The target is a bacterial YCII-related domain-containing protein.

Target sequence: MFIIDLKYIVPLEQLDEHMAAHVKYLDKYYKADVFIMSGRKVPRTGGIILAQADSKEILEKIIADDPFHQHKLAKFTITEFIASQSHPDLKGLIR

Starting nanobody, numbered sequentially rather than by an antibody scheme: EVQLVESGGGVVQPGGSLRLSCVASRIPVSLHNMAWYRQTPGNQRDWLATILKFGGEVYADSVKGRFTVSRDNAKNTVYLQMNSLRPEDTALYYCRDTRYGYWGQGTLVTVSS

Predicted complex (target, then binder):
């Protein structure tokens, strides 16, 4: 399991210009069971994505497909963790 | 039990092509993210490519542009088309179901002149 941390490095107006493409990108990887959930940070300095993949290397390629990465709008940090516990309703969605 | 059976390995000259097949049982390849890995002696398995369950492919830099992953849902089979093969592509090649983490037994590819 992974946490992808996005830190916005441009004004929000530039992020909003690419937001529709970013949301479409997220939907592709939700449908592929790679992304589990995501949201904006509070305050809106970035975003967080909860993801599953075989390795960090695979996620780095998936991140490179994000319009926010392609246009250099955010700094991406990946933290790996072992999902030793979860809510029962998530066990069918995660490995 | 889930079984993944790779085939299509062999000996090929540098610059040659091979197509590997992975036939799955008890899982529909259309509903899983399926991947190819390879392993050389004394090393960990290296990721090569993943095909996503609704389409889309992701490739490692070392094979991008040379290898293509695909699937045939009717045959429950995943393919790896390998072009422009190099001696460093010599390895044991594995198919993997990334949802449950099943592995095949592998098929050997040898690239030598």
């Amino acid at each position: 399991m992974f946490i992808i941390d996005l830190k916005y490095i441009v004004p929000l107006e530039q992020l909003d210009e690419h937001m529709a493409a970013h949301v479409k990108y997220l939907d592709k990887y939700y449908k592929a069971d790679v992304f589990i959930m995501s949201g904006r940070k509070v305050p809106r300095t970035g975003g967080i994505i909860l993801a599953q993949a075989d390795s960090k290397e695979i996620l780095e390629k998936i991140i490179a497909d994000d319009p926010f990465h392609q246009h250099k709008l955010a700094k991406f940090t990946i933290t790996e963790f072992i999902a030793s516990q979860s809510h029962p309703d998530l066990k069918g969605l995660i490995r | 039990e889930v079984q993944l059976v790779e085939s299509g390995g062999g000996v090929v000259q540098p610059g040659g092509s091979l197509r590997l097949s992975c036939v799955a049982s008890r899982i529909p390849v259309s509903l899983h993210n399926m991947a190819w890995y390879r392993q050389t002696p004394g090393n960990q398995r290296d990721w090569l490519a993943t095909i996503l369950k609704f389409g889309g492919e992701v490739y490692a830099d070392s094979v991008k542009g040379r290898f293509t992953v695909s699937r045939d849902n009717a045959k429950n089979t995943v393919y790896l088309q390998m072009n422009s093969l190099r001696p460093e592509d010599t390895a044991l090649y594995y198919c993997r179901d990334t949802r449950y983490g099943y592995w095949g037994q592998g098929t050997l590819v040898t690239v030598s002149s």

All structures and binding changes described here come from computational prediction and scoring, not from laboratory measurement.

The first trial combines F54I and V58L in the binder's CDR2 with T98H in CDR3. Predicted binding is essentially unchanged, and the starting design remains the incumbent. Phe54 rests against target Lys31, whereas isoleucine also reaches Lys28 and Ala32 on the same helix. Position 58 trades target Lys61 for Ile62, and His98 keeps the threonine's contacts with target Asp54 and Arg95 while adding a hydrogen bond to Asp54. Binder Leu52, however, loses target Ala32.

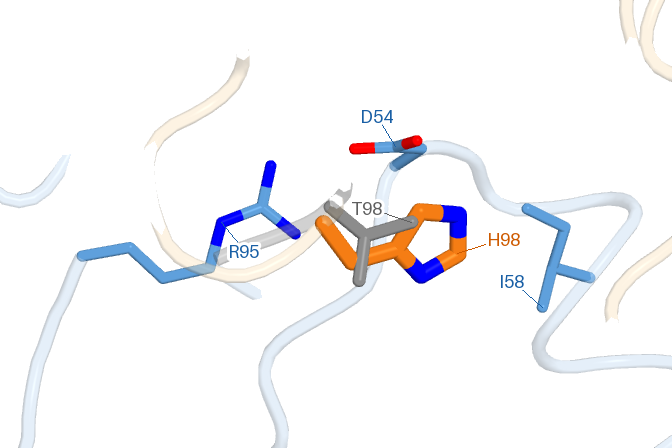
T98H is shown beside target Asp54, Ile58 and Arg95, with the old side chain gray, the new one orange and target residues blue. Throughout, dashed lines are the polar contacts of just the one model drawn; the description keeps to bonds found in a majority of the models.

R99V and G101E, both in CDR3, reduce predicted binding. In the incumbent, Arg99 hydrogen-bonds to the backbone of target Gly92, and Gly101 grazes target Arg95. A valine side chain cannot donate that bond, which may matter, but the variant's placement is too uncertain to blame either mutation.

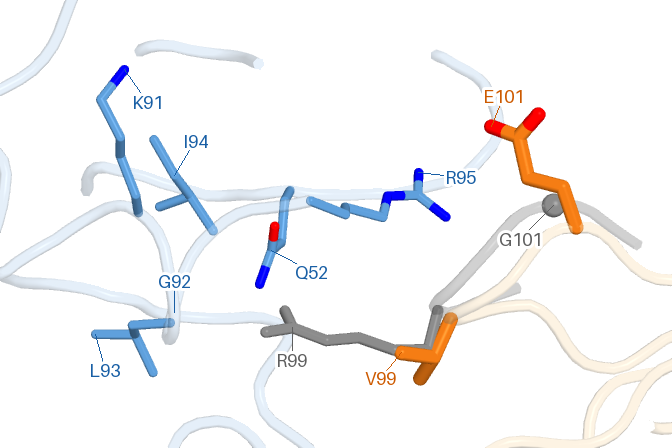
R99V and G101E appear with target Gln52 and the stretch from Lys91 to Arg95.

With V58H and Y100Q, the modelled interaction gets much weaker. Binder Val58 lies against target Lys61, while Tyr100 in CDR3 has no steady partner. Both replacements are more polar than the originals, but no reliable bound structure emerges to explain the loss.

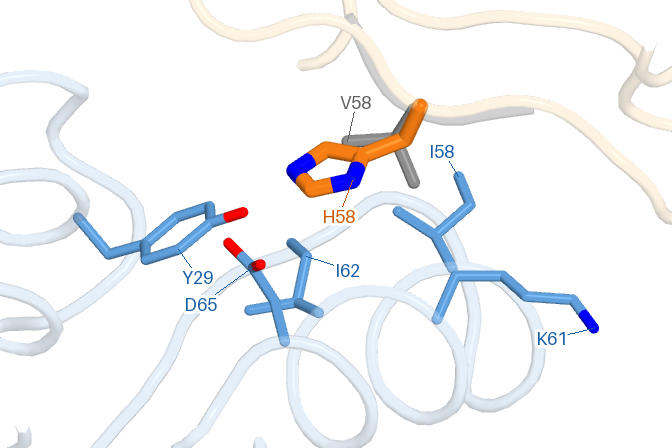
V58H, with the variant laid onto the incumbent's pose, is shown near target Ile58, Lys61 and Ile62.

The fourth trial pairs G56E in CDR2 with Y100Q and is inferior by the score. Gly56 has no stable contact, whereas glutamate forms a salt bridge with target Lys28 and comes close to the negative charge of target Asp65. Position 100 stays disengaged. Repulsion may offset the new bridge, or removing the tyrosine may cost something indirectly.

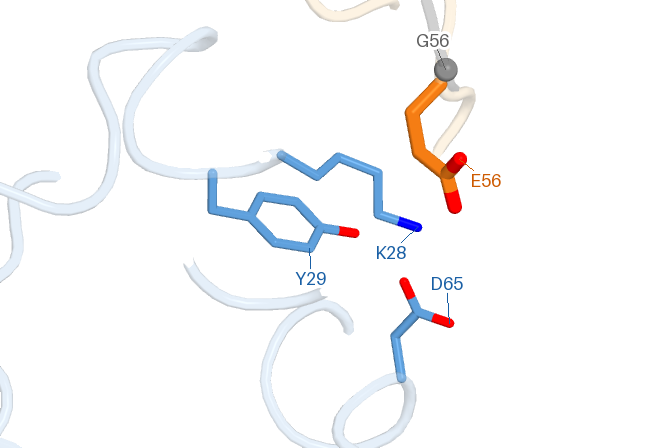
G56E is drawn with target Lys28, Tyr29 and Asp65.

V58H together with R99Q is predicted to impair binding. The mutations replace the valine that meets target Lys61 and the arginine that bonds to target Gly92. Neither new side chain can be located with confidence, so the result speaks only for the pair.

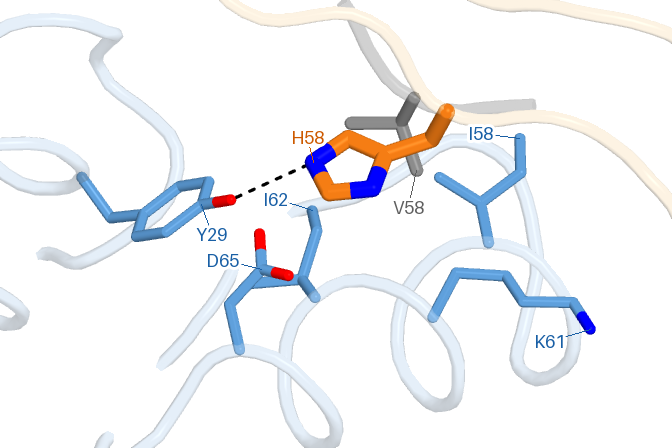
V58H is shown among target Tyr29, Ile58, Lys61, Ile62 and Asp65.

L52V in CDR2 and R96P in CDR3 give a design that is far inferior by the score. Binder Leu52 sits against target Tyr29 and Ala32, and Arg96 forms a salt bridge with Asp54 in a target loop. Valine has less reach, while proline removes the charge and constrains the backbone. Either could be costly, though the variant's geometry is unresolved.

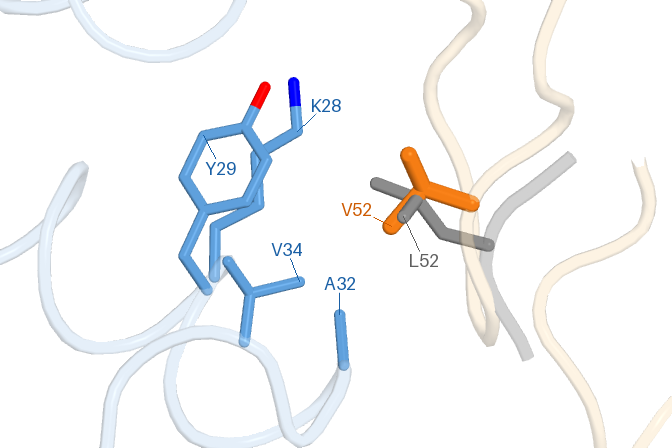
L52V appears beside target Lys28, Tyr29, Ala32 and Val34.

When F54I is paired with Y100Q, predicted binding is reduced. Ile54 again extends the phenylalanine's contact with target Lys31 to Lys28 and Ala32, and neither residue at position 100 holds a partner. The contacts do not explain the decline. All three trials containing Y100Q have lost ground, suggesting an indirect role for the tyrosine, although none isolates it.

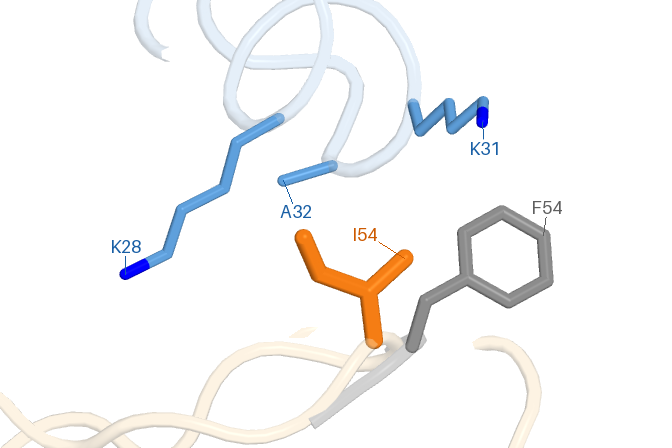
F54I is drawn with target Lys28, Lys31 and Ala32.

The eighth trial brings N33L in CDR1 and T98W, and the modelled interaction gets far weaker. Binder Asn33 hydrogen-bonds to the backbone of target Ala32, which a leucine side chain cannot do. Thr98 fits against target Asp54, where tryptophan may be too bulky. Both explanations are inferences, since the variant has no dependable placement.

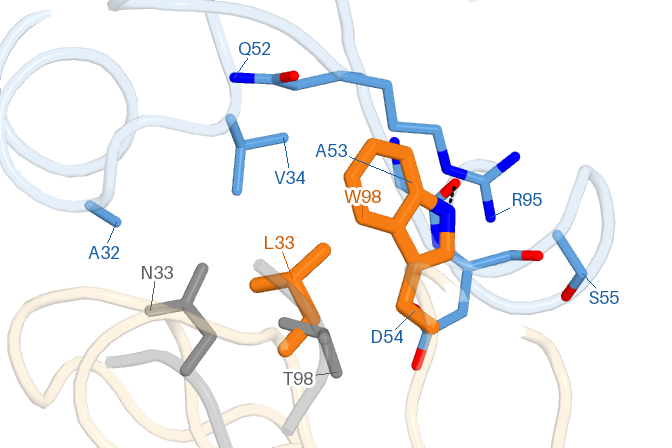
T98W and N33L are shown with target residues including Ala32, Val34, Asp54 and Arg95.

F54I, G56E and V58H, all in CDR2, improve predicted binding, and the variant becomes the incumbent. Ile54 lies against target Lys28 and Ala32, where phenylalanine met Lys31. In place of the disengaged glycine, Glu56 forms a salt bridge with target Lys28 and both touches and hydrogen-bonds to Tyr29, despite the nearby Asp65. Binder position 58 moves from target Lys61 to Ile58.

The rest of the binder adjusts too. In the framework, Tyr37 gains a bond to the backbone of target Asp54, and Trp47 gains target Asp54 and Ser55 while leaving Lys61. Binder Leu52 gives up target Tyr29 and Ala32. Each mutation has already appeared in an inferior design, so the benefit plausibly depends on their combination, or on the absence of their earlier companions.

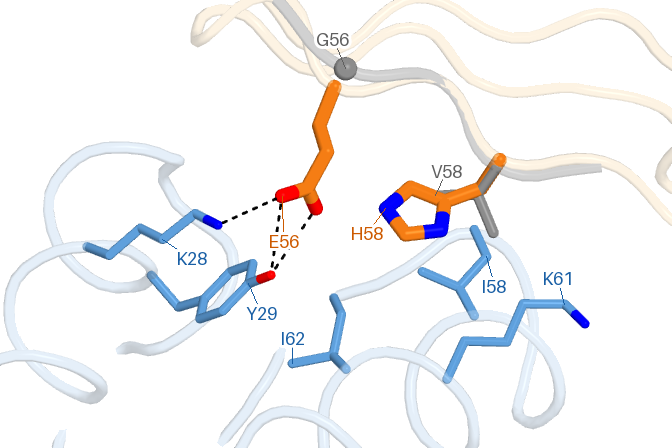
V58H and G56E are shown near target Lys28, Tyr29, Ile58 and Lys61, with the old binder laid onto the new pose.

On this new background, N33H, L52V and K53E sharply reduce predicted binding. In the incumbent, Asn33 bonds to target Ala32, Leu52 touches target Val34, and Lys53 forms a salt bridge with target Asp33. Reversing the lysine's charge would set two acids together. That is a likely liability, but the variant's pose is uncertain and the other mutations may contribute.

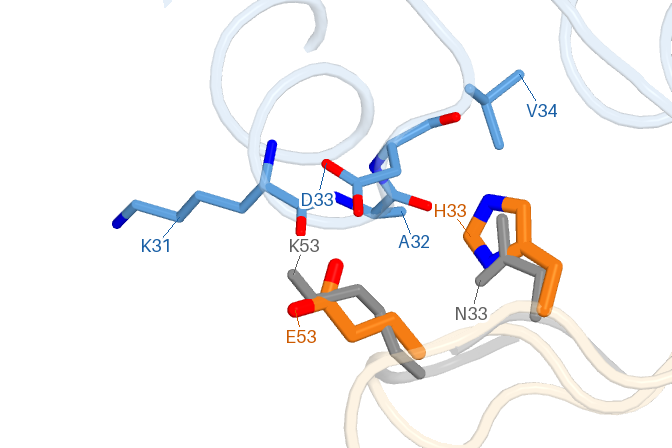
K53E and N33H, with the variant overlaid on the incumbent's pose, appear beside target Lys31, Ala32, Asp33 and Val34.

T50R in CDR2 and R99F are predicted to impair binding severely. Binder Thr50 hydrogen-bonds to target Asp54 and nestles against target Ile58, a setting that may lack room for arginine despite its complementary charge. Phenylalanine cannot reproduce the side-chain bond from Arg99 to target Gly92. No trustworthy structure is available to separate these effects.

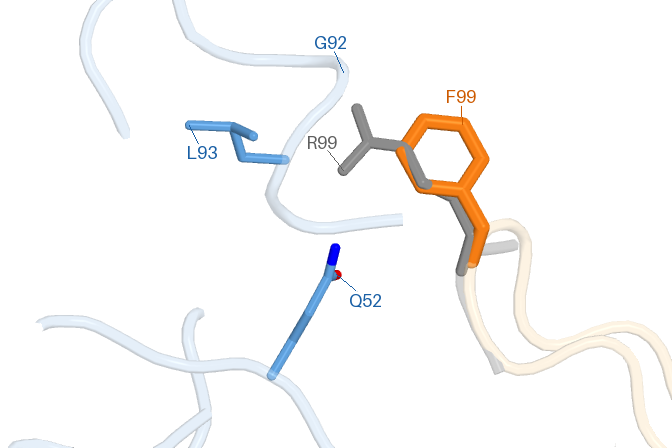
R99F is drawn near target Gln52, Gly92 and Leu93, with the variant placed on the incumbent's pose.

The twelfth trial, A35R with I54V and H58V, is far inferior by the score. Ala35 in CDR1 only brushes target Asp54, and a long arginine might crowd that region instead of pairing with the acid. The two valines shrink the side chains that meet target Lys28, Ala32 and Ile58. Where the new residues settle is unclear.

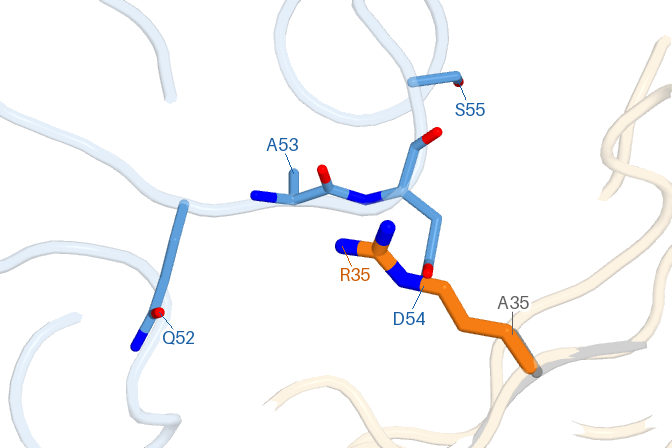
A35R, with the variant superposed on the incumbent's pose, is shown with target Gln52, Ala53, Asp54 and Ser55.

E56V, T98R and Y100R make the modelled interaction much weaker. Val56 loses the glutamate's salt bridge and its contacts with target Tyr29, keeping only a glancing touch on Lys28. Arg98 reaches the backbone of target Gln52 but lacks the threonine's hydrogen bond to Asp54, and Arg100 loses the tyrosine's faint contact with target Arg95. The lost polar bonds probably outweigh the gains, which include a contact between binder His58 and target Ile62.

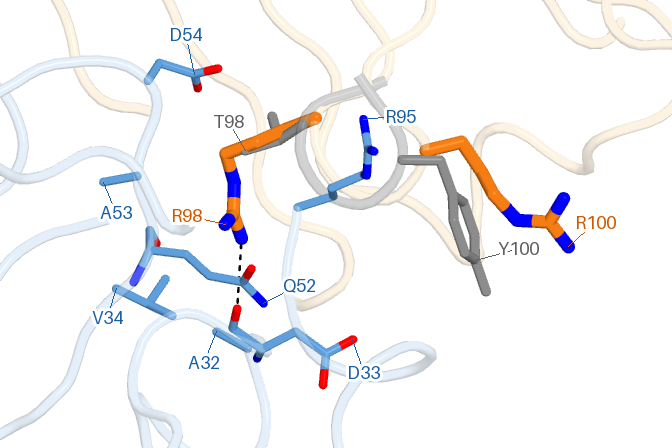
T98R and Y100R appear with target residues including Gln52, Ala53, Asp54 and Arg95.

With N33M and I54L, predicted binding is reduced. Methionine exchanges the asparagine's hydrogen bond to target Ala32 for nonpolar contact with Val34, and Leu54 shifts from target Lys28 to Lys31 while keeping Ala32. Binder Lys53 also loses its salt bridge to target Asp33, and binder Asp61 its backbone bond to target Glu57. Added packing by binder Thr50 and Arg99 apparently fails to compensate.

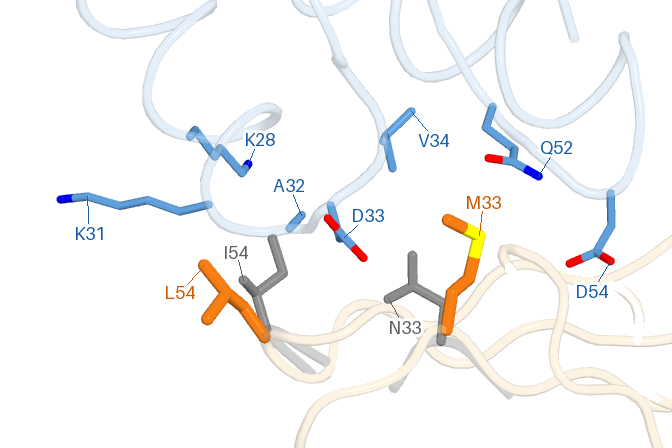
N33M and I54L are drawn with target residues including Lys28, Lys31, Ala32, Asp33 and Val34.

N33L and A35H, both in CDR1, are predicted to impair binding greatly. Leucine again removes the amide that bonds to target Ala32, while histidine adds bulk where alanine just reaches target Asp54. The variant cannot be placed reliably, but the result fits a preference for asparagine at binder position 33 and a small residue at 35.

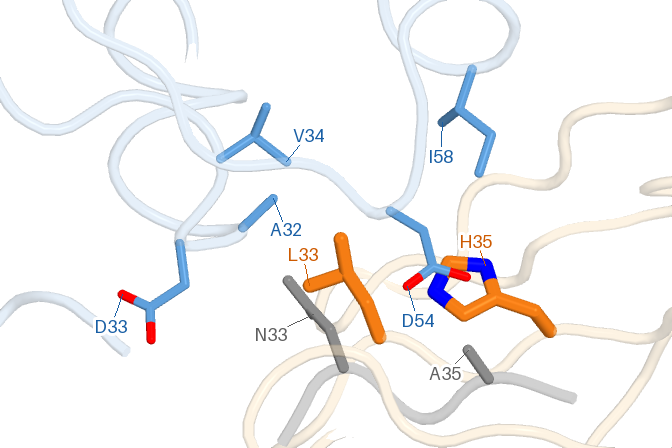
N33L and A35H are shown near target Ala32, Asp33, Val34, Asp54 and Ile58.

The sixteenth trial joins L52V to R99N, and the modelled interaction gets weaker. Val52 touches target Ala32 where leucine met Val34. Asn99 hydrogen-bonds to target Asp33 in place of the arginine's bond to Gly92, and binder His58 gains target Ile62. These exchanges give no clear explanation, although the leucine's longer reach may be worth keeping.

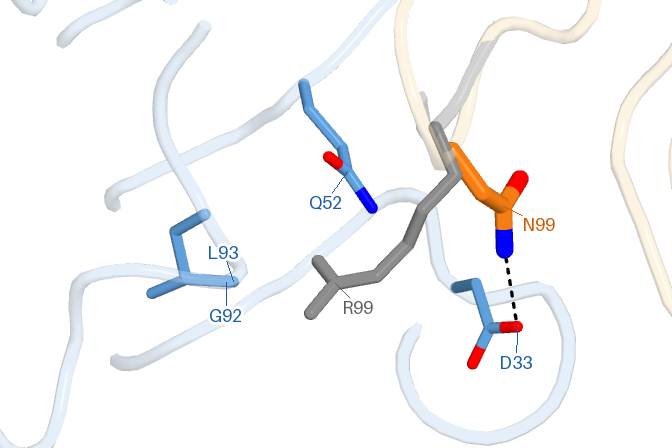
R99N appears with target Asp33, Gln52, Gly92 and Leu93.

L31I in CDR1 and L52S leave the design far inferior by the score. Binder Leu31 only skims target Asp33, and its replacement is conservative, whereas serine removes most of the hydrophobic side chain that meets target Val34. L52S is therefore the likelier cause, though no dependable structure confirms it.

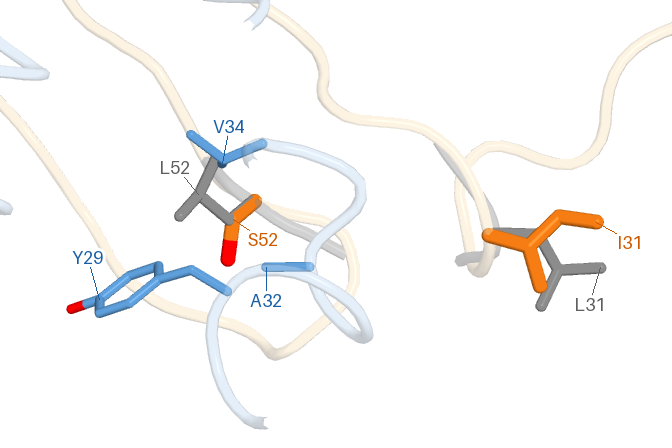
L52S and L31I are shown beside target Tyr29, Ala32 and Val34, with the variant laid onto the incumbent's pose.

T98S and R99Q, neighbours in CDR3, give a design that is superior by the score and becomes the incumbent. Ser98 keeps a hydrogen bond to target Asp54 while shedding the threonine's packing against Ala53 and Asp54, which suggests that the hydroxyl is the useful feature. Gln99 gives up the arginine's bond to target Gly92 and lies against Asp33, so that bond appears dispensable. R99Q fared worse alongside V58H on the starting design, and neither mutation can take the credit alone here.

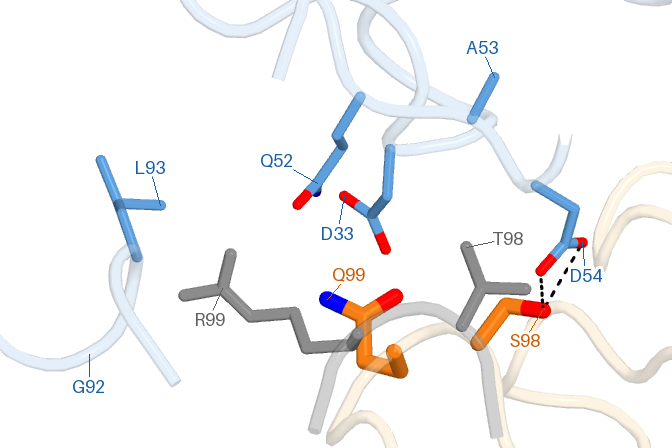
R99Q and T98S are drawn with target residues including Asp33, Ala53, Asp54 and Gly92.

The best design overall carries F54I, G56E, V58H, T98S and R99Q. Its predicted binding is greatly improved over the start, and its interface is modelled with moderate confidence.

Final sequence: EVQLVESGGGVVQPGGSLRLSCVASRIPVSLHNMAWYRQTPGNQRDWLATILKIGEEHYADSVKGRFTVSRDNAKNTVYLQMNSLRPEDTALYYCRDSQYGYWGQGTLVTVSS

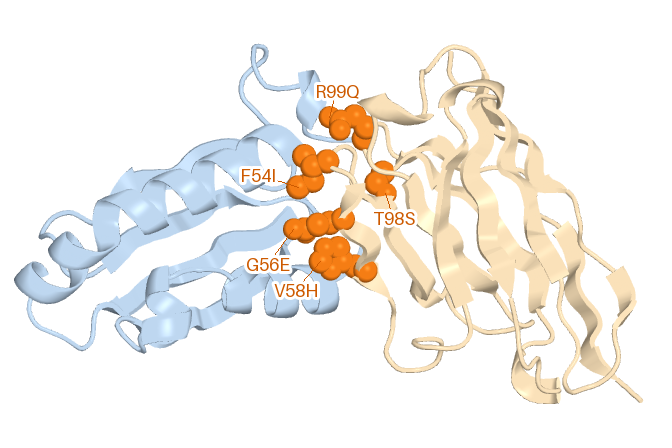
The whole final complex is shown with the target pale blue, the binder pale orange and the side chains that differ from the start as orange spheres.

The predictions favor a binder that surrounds target Asp54 with polar partners: hydrogen bonds from Tyr37, Thr50 and Ser98, and a salt bridge from Arg96. Beside them, the broad ring of framework Trp47 covers target Asp54, Ser55, Glu57 and Ile58. Along target Ala32, Asp33 and Val34, the favored binder offers an amide at 33, a positive charge at 53 and a leucine-sized hydrophobic group at 52.

Against the target's helices, the favored CDR2 combination is a branched nonpolar residue at 54, a glutamate at 56 that engages target Lys28 and Tyr29, and a histidine at 58. In CDR3, it is a small hydroxyl at 98 with glutamine at 99, retaining Tyr100, which in the final model rests against target Arg95 and makes a backbone hydrogen bond with it.

The predictions disfavor bulky residues at binder positions 35 and 50, replacing Asn33 or Tyr100, shortening Leu52, reversing the charge at 53, valine at 56 and proline at 96. Adding arginine near target Asp54, whether at 35, 50 or 98, accompanies a large predicted loss each time. Because every trial changes several residues, these preferences are best read as properties of combinations.